The target was thioredoxin from Eimeriidae: MPSQLVKSAQEYDAATQEGTVVVTFFATWNGPSRQIKPFVEEQSNKKEYANFKFVQVDADECPELTEREDVSSMPTLKIYKNGKCIQNLAGANVNTVSECLKKLIQAN

The starting binder was a nanobody, numbered sequentially along its chain: QVQLQESGGGLVQPGGSLRLSCAASGSLFGLIYMGWYRQPPGKQREWVATIYTDGRTKYADSVKGRFAISRDNAKNTVYLQMNDLKPEDTAVYYCNARMRGRFSWGQGTQVTVSS

Co-folded model of the target and the binder:
Amino acid sequence: MPSQLVKSAQEYDAATQEGTVVVTFFATWNGPSRQIKPFVEEQSNKKEYANFKFVQVDADECPELTEREDVSSMPTLKIYKNGKCIQNLAGANVNTVSECLKKLIQAN
Amino acid sequence: QVQLQESGGGLVQPGGSLRLSCAASGSLFGLIYMGWYRQPPGKQREWVATIYTDGRTKYADSVKGRFAISRDNAKNTVYLQMNDLKPEDTAVYYCNARMRGRFSWGQGTQVTVSS
């Protein structure tokens, strides 16, 4: 499933309310963000993650969310399950994201 | 490296107007946007308005049509024009600047809307 680009706090709250949601906060000027964005998009299309919803947020374009969600390091990965944030990976990279997603599958 | 100083707060009746100012001093290198947040009594700080270096603006739904953010580049000052003020606009208003990798905050200015 293609990831959803969220542009407001209202869209974010609606997108994270149900199910398992993987959120990536990125910044276009940030090298690690440029590496992780296509990696996460690739993961979103894999069959084993078909039940996960993937969401991306441009942190610089969403000042309300960036302050509210306390996002300072880029990129940051957040995992929601039924509206509750269960994982917060500040300064995420390809390896830590891959491990997080695999563990999330194993925890069912 | 950037210092932000707010001014222009005060007491005003419902329906009235105020203009807040935020003077920036120091380096603005890497600036992405400046803006305003507010903290109502007993509540979490909330976003109000943002102005980007290219002049784009964004507003919280609760203030659209009533508030206008602007920037005077010659003075390195951002303004918040607040019209049709309501009691729920009562808060400490903070100026904010986002540079690549960090935020800078002012000390805040009190706005009280009361009859």

All structures and binding outcomes here were computed predictions, with no experiment behind them.

## Trial 1: CDR2 and CDR3

The binder received Thr50→Asp + Arg100→Phe. Thr50 had rested against the target's helical Pro63, and Arg100 against its loop residue Trp29. The variant ranked far lower than the starting baseline. It had no reliable pose, perhaps because adding an acid and removing a base suited this acidic surface poorly.

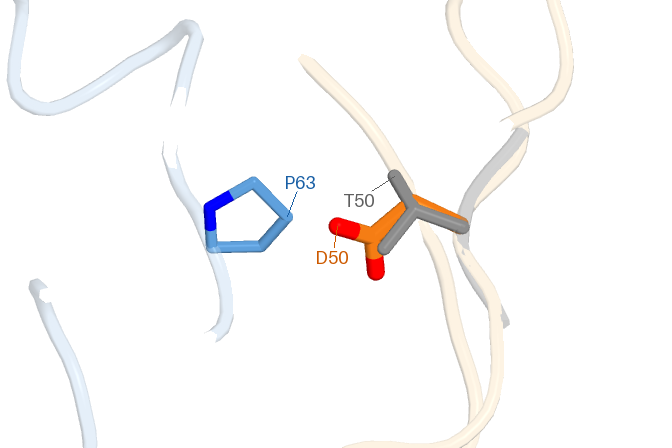
Thr50→Asp overlaid on the earlier pose near Pro63, with the old side chain gray, the new one orange and target residues blue. Only one of the repeated predictions is pictured each time, with dashes for its possible hydrogen bonds; the text follows the consensus of the predictions, so the two can differ.

## Trial 2: Position 50 and CDR3

Thr50→His + Arg98→Leu + Arg100→Trp + Phe103→Gln replaced residues contacting the target's Pro63, Asp60, Trp29 and Thr66, respectively. By the model, binding became much less likely. No dependable pose emerged. Leucine could not replace Arg98's salt bridge to Asp60, one possible cause among several.

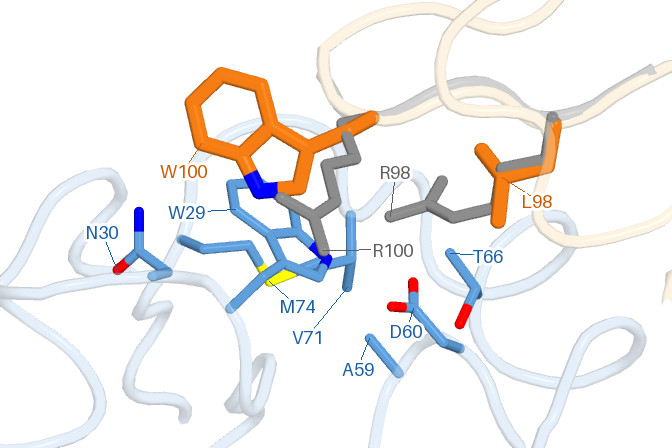
Arg100→Trp + Arg98→Leu overlaid on the earlier pose near target Trp29, Asp60 and Thr66.

## Trial 3: Aromatic side chains

Thr50→Phe + Arg98→Val + Arg100→Tyr + Gly101→Phe altered the contacts with the target's Pro63, Asp60 and Trp29, the last only grazed by Gly101. The set was predicted to destabilize the complex severely. Placement was uncertain; three new rings may have crowded the interface while two useful positive charges disappeared.

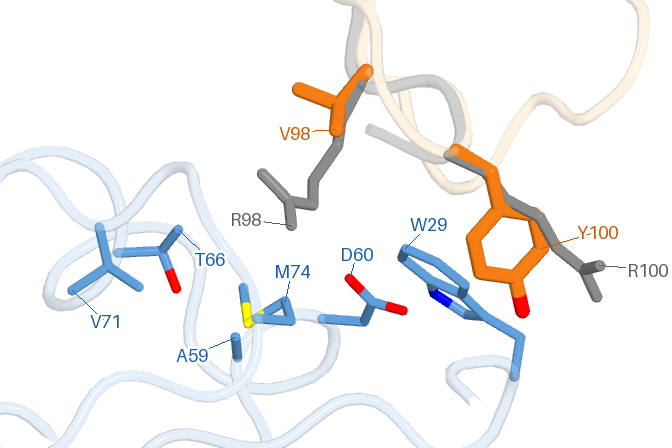
Arg98→Val + Arg100→Tyr overlaid on the earlier pose near target Trp29 and Asp60.

## Trial 4: Position 56

Arg56→Trp changed a CDR2 residue that had formed a salt bridge with the target's Glu61. This alone ranked far below the baseline. The model found no convincing pose, suggesting that Glu61 needed its positive partner or that the bulky ring did not fit.

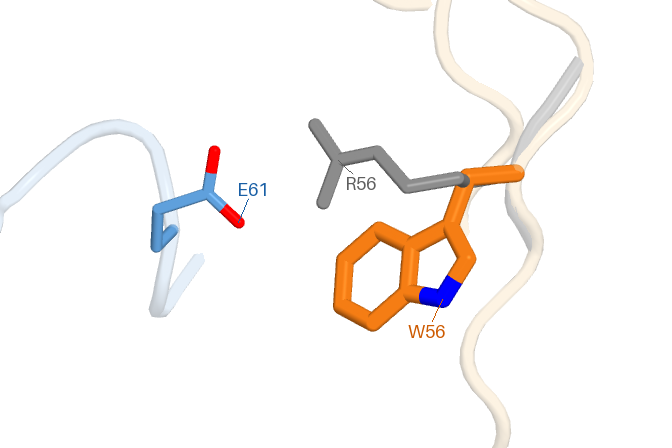
Arg56→Trp overlaid on the earlier pose beside target Glu61.

## Trial 5: Position 103

Phe103→His replaced a CDR3 ring that had leaned on the target's Thr66. The variant ranked higher and became the baseline.

His103 made no lasting target contact. The binder's Tyr33 and Thr50 also lost their packing on Pro63, and Tyr37 its hydrogen bond to that proline's backbone. These losses did not explain the gain, though they suggested those contacts were dispensable.

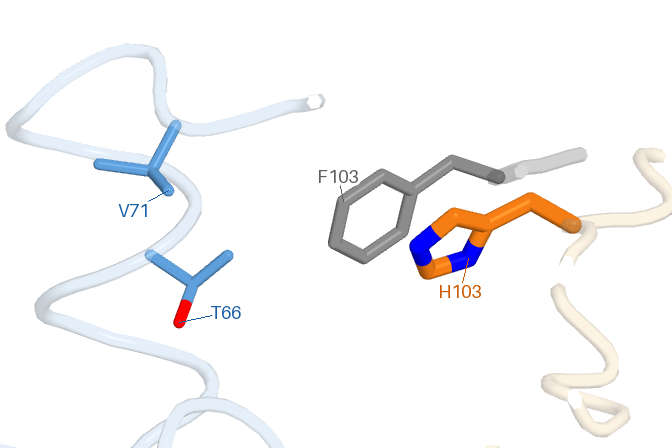
Phe103→His near target Thr66 and Val71.

## Trial 6: Positions 98 and 100

Arg98→Asn + Arg100→Lys shortened the CDR3 side chains that had formed a salt bridge with the target's Asp60 and lain against its Trp29. The pair was predicted to stabilize the complex, and both changes entered the baseline.

Asn98 hydrogen-bonded to Asp60, so a neutral donor could serve there. Lys100 kept the Trp29 contact, plausibly because a long, positive side chain suits an electron-rich ring. Neither change could be credited separately.

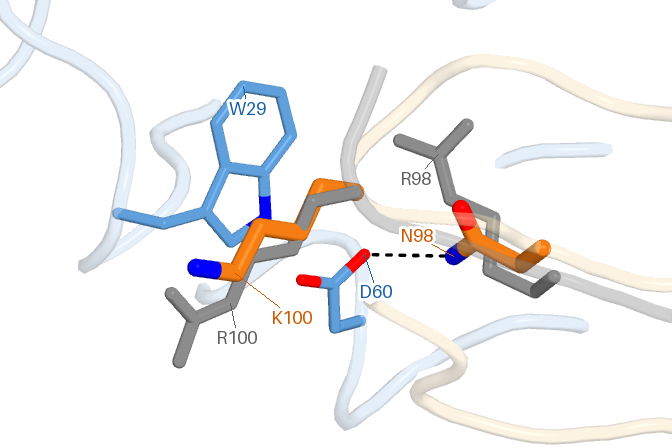
Arg98→Asn + Arg100→Lys with target Asp60 and Trp29.

## Trial 7: Two lysines

In Lys58→His + Lys100→Phe, CDR2's Lys58 had held the target's Glu61 by both a salt bridge and a backbone hydrogen bond, while Lys100 had touched Trp29. The ranking fell sharply. The pose was unresolved, and histidine, shorter and mostly neutral, probably could not reproduce that double grip.

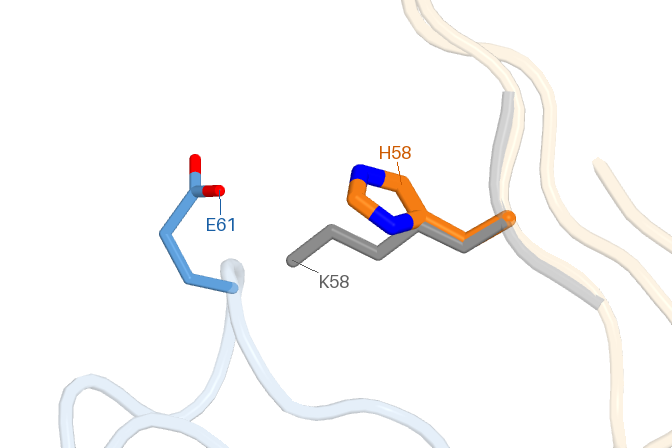
Lys58→His overlaid on the earlier pose beside target Glu61.

## Trial 8: Across CDR2

The changes were Thr50→Ile + Tyr52→Arg + Arg56→Trp + Lys58→Ile. Thr50 had only brushed the target's Pro63; Tyr52 had hydrogen-bonded to Asp60's backbone and packed against Glu61, the salt-bridge partner of the other two. This variant was far less likely to bind, by the model. It lacked a trustworthy pose, plausibly because both bridges were gone.

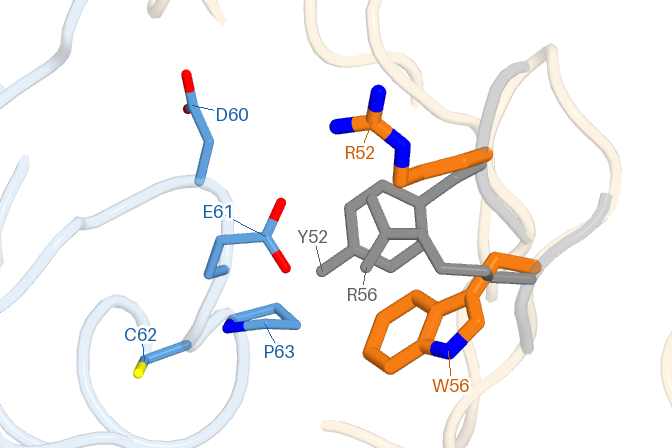
Arg56→Trp + Tyr52→Arg overlaid on the earlier pose near target Asp60, Glu61 and Pro63.

## Trial 9: Position 101

Gly101→Arg added a long side chain where CDR3 had scarcely reached the target's Trp29. It ranked much lower than the baseline. Arg101 did pack against Trp29, so the contacts left the drop unexplained: an added contact did not guarantee a better design.

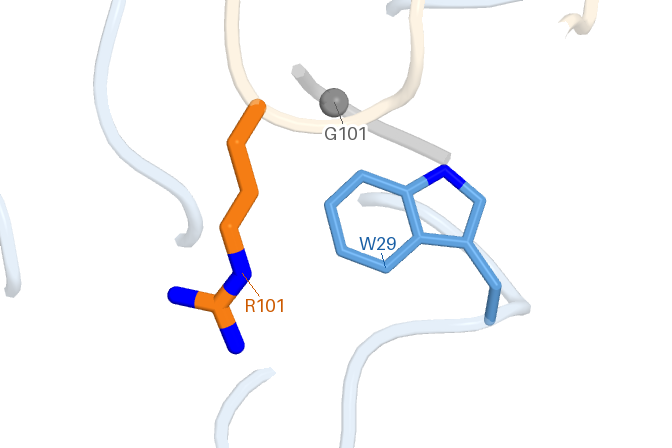
Gly101→Arg beside target Trp29.

## Trial 10: Both loops

Tyr52→Arg + Lys58→Val + Lys100→Arg + His103→Gln replaced two partners of the target's Asp60 and Glu61, one of Trp29, and a histidine without steady contacts. Strong destabilization was predicted. No pose was secure. Since earlier baselines had carried Arg100, suspicion fell more on the CDR2 changes.

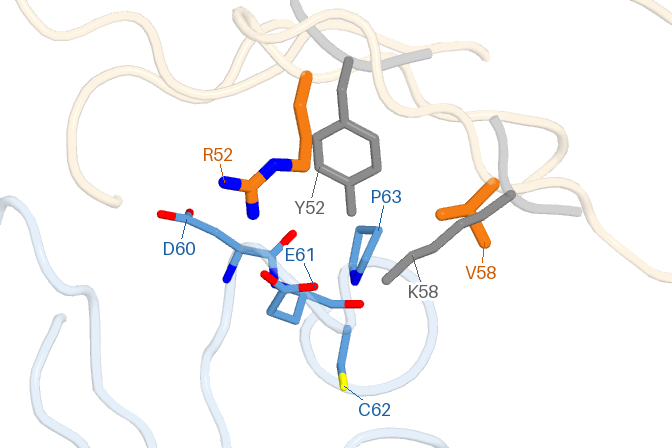
Tyr52→Arg + Lys58→Val near target Asp60, Glu61 and Pro63.

## Trial 11: All three loops

This trial combined Ile32→Arg + Tyr52→Ala + Arg56→Asp + Asn98→Leu. CDR1's Ile32 had packed against the target's Trp29 and Asp60, and the others had bonded to Asp60 or Glu61. The design dropped far down the ranking, with no settled pose. Asp56 probably repelled Glu61, while alanine and leucine offered Asp60 no side-chain hydrogen bonds.

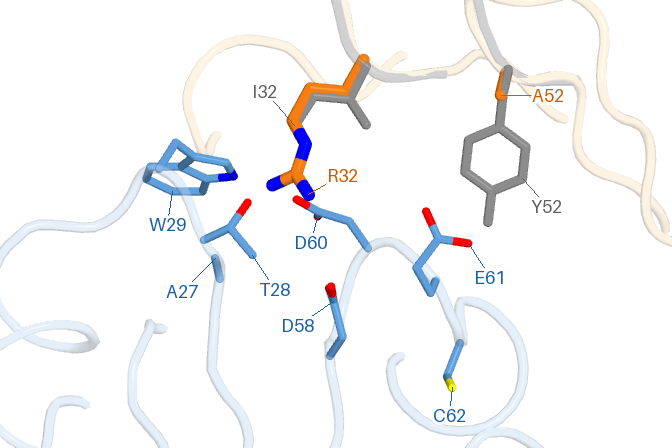
Ile32→Arg + Tyr52→Ala overlaid on the earlier pose near target Trp29, Asp60 and Glu61.

## Trial 12: Position 100

Lys100→Pro changed a residue lying against the target's Trp29. The model judged binding much less likely and could not place the binder reliably. Proline lacked lysine's reach and charge, and may also have distorted CDR3.

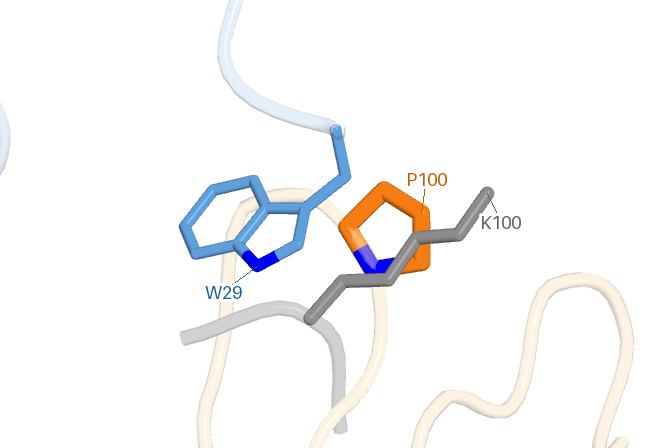
Lys100→Pro near target Trp29.

## Trial 13: Positions 32 and 58

Ile32→Asn + Lys58→Tyr replaced a nonpolar contact with the target's Trp29 and Asp60, and the lysine gripping Glu61. The pair ranked far lower. The pose was again uncertain; tyrosine could donate a hydrogen bond, but the missing charge may have mattered more.

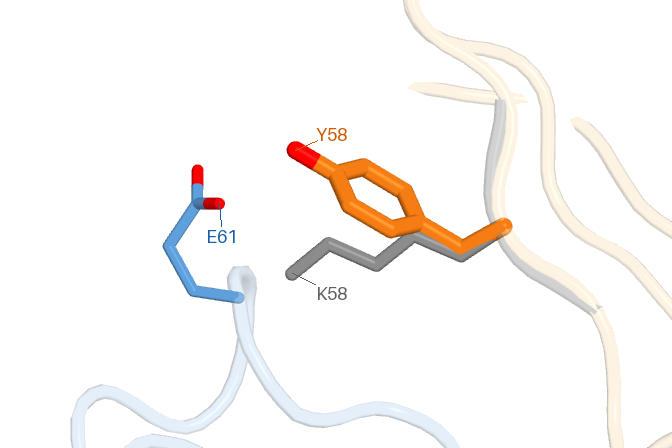
Lys58→Tyr overlaid on the earlier pose beside target Glu61.

## Trial 14: Two tyrosines

Tyr33→Met + Tyr52→Thr removed a CDR1 ring resting on the target's Asp60 and the CDR2 ring contacting Asp60 and Glu61. Together they were predicted to destabilize the complex greatly. No credible pose remained. Threonine kept a hydroxyl, but was probably too short to reach Asp60's backbone.

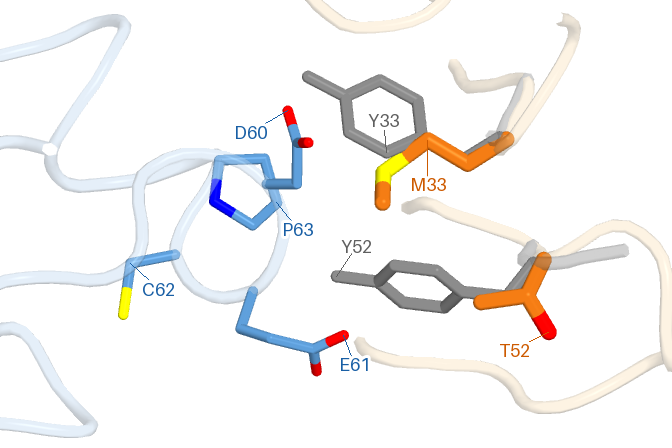
Tyr33→Met + Tyr52→Thr overlaid on the earlier pose near target Asp60, Glu61 and Pro63.

## Trial 15: Positions 52 and 100

Tyr52→Arg + Lys100→Leu exchanged the tyrosine at the target's Asp60 and Glu61 and the lysine at Trp29. Binding was far less likely, by the model, and the placement was doubtful. A positive charge near two acids evidently did not make up for losing the tyrosine, the lysine or both.

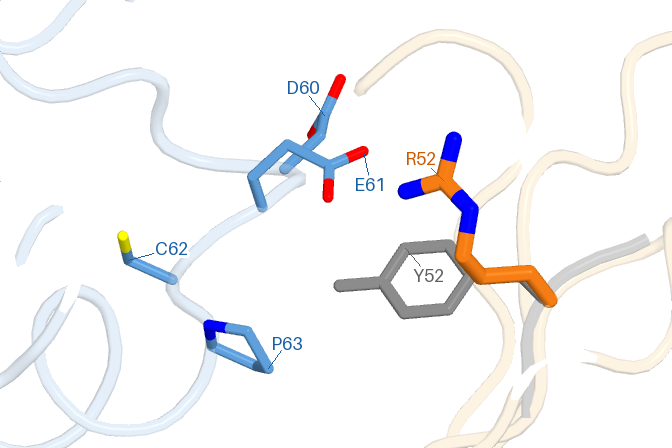
Tyr52→Arg overlaid on the earlier pose near target Asp60, Glu61 and Pro63.

## Trial 16: Peripheral positions

The binder received Phe29→Ser + Thr50→Ser + Met99→Leu + Gly101→Arg. Its Phe29 and Met99 had made no steady target contact, while Thr50 and Gly101 had grazed the target's Pro63 and Trp29. The variant ranked higher, and all four changes joined the baseline.

Ser29 and Leu99 made no steady contact either, and Ser50 still only skimmed Pro63. Arg101 packed against Trp29, which Ile32 no longer did. Because Gly101→Arg alone had ranked far lower, the accompanying changes apparently mattered, perhaps by reshaping the loops, but the contacts did not show how.

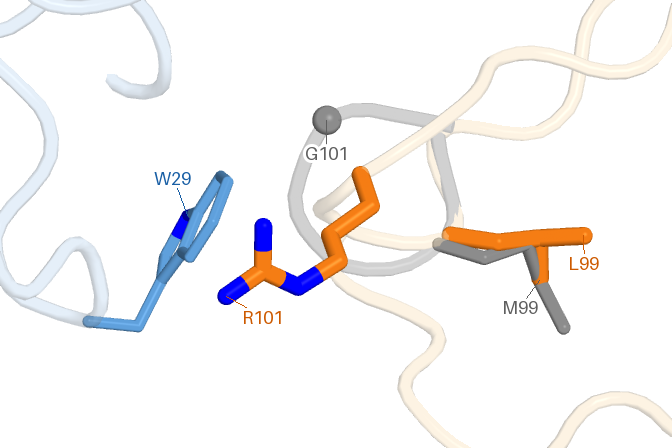
Gly101→Arg + Met99→Leu near target Trp29.

## The resulting design

The best design came from trial 16 and ranked far above the start, with a confidently predicted interface: QVQLQESGGGLVQPGGSLRLSCAASGSLSGLIYMGWYRQPPGKQREWVASIYTDGRTKYADSVKGRFAISRDNAKNTVYLQMNDLKPEDTAVYYCNANLKRRHSWGQGTQVTVSS

It carried Phe29→Ser + Thr50→Ser + Arg98→Asn + Met99→Leu + Arg100→Lys + Gly101→Arg + Phe103→His.

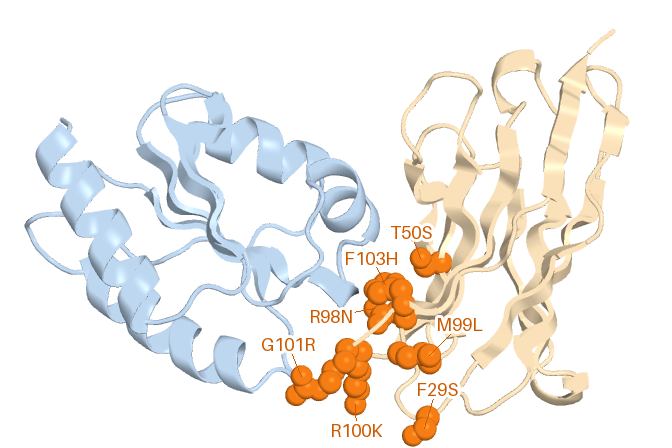
The final complex, with the target pale blue, the binder pale orange and the changed side chains as orange spheres.

## What this target wants

The predictions favored positive and hydrogen-bonding side chains facing the target's acidic helical patch. Target Glu61 paired with the binder's Arg56 and Lys58. Target Asp60 took hydrogen bonds from Tyr52 and Asn98, with Ile32 packed alongside. At target Trp29, long positive side chains were favored: lysine or arginine at binder position 100, and Arg101 only with its accompanying changes.

Contacts never varied in the framework completed the interface. Arg45 and Tyr37 met target Glu67, Trp47 covered Pro63 and Glu64, and the binder's Asp61 hydrogen-bonded to target Gln10. CDR1's Tyr33 ended up against Pro63.

The predictions argued against replacing Tyr52, removing the charge at 56 or 58, putting large or acidic residues at 50, and putting nonpolar or aromatic ones at 98 or 100. Of these, only Arg56→Trp and Lys100→Pro were tested alone, so the other warnings rested on combined changes.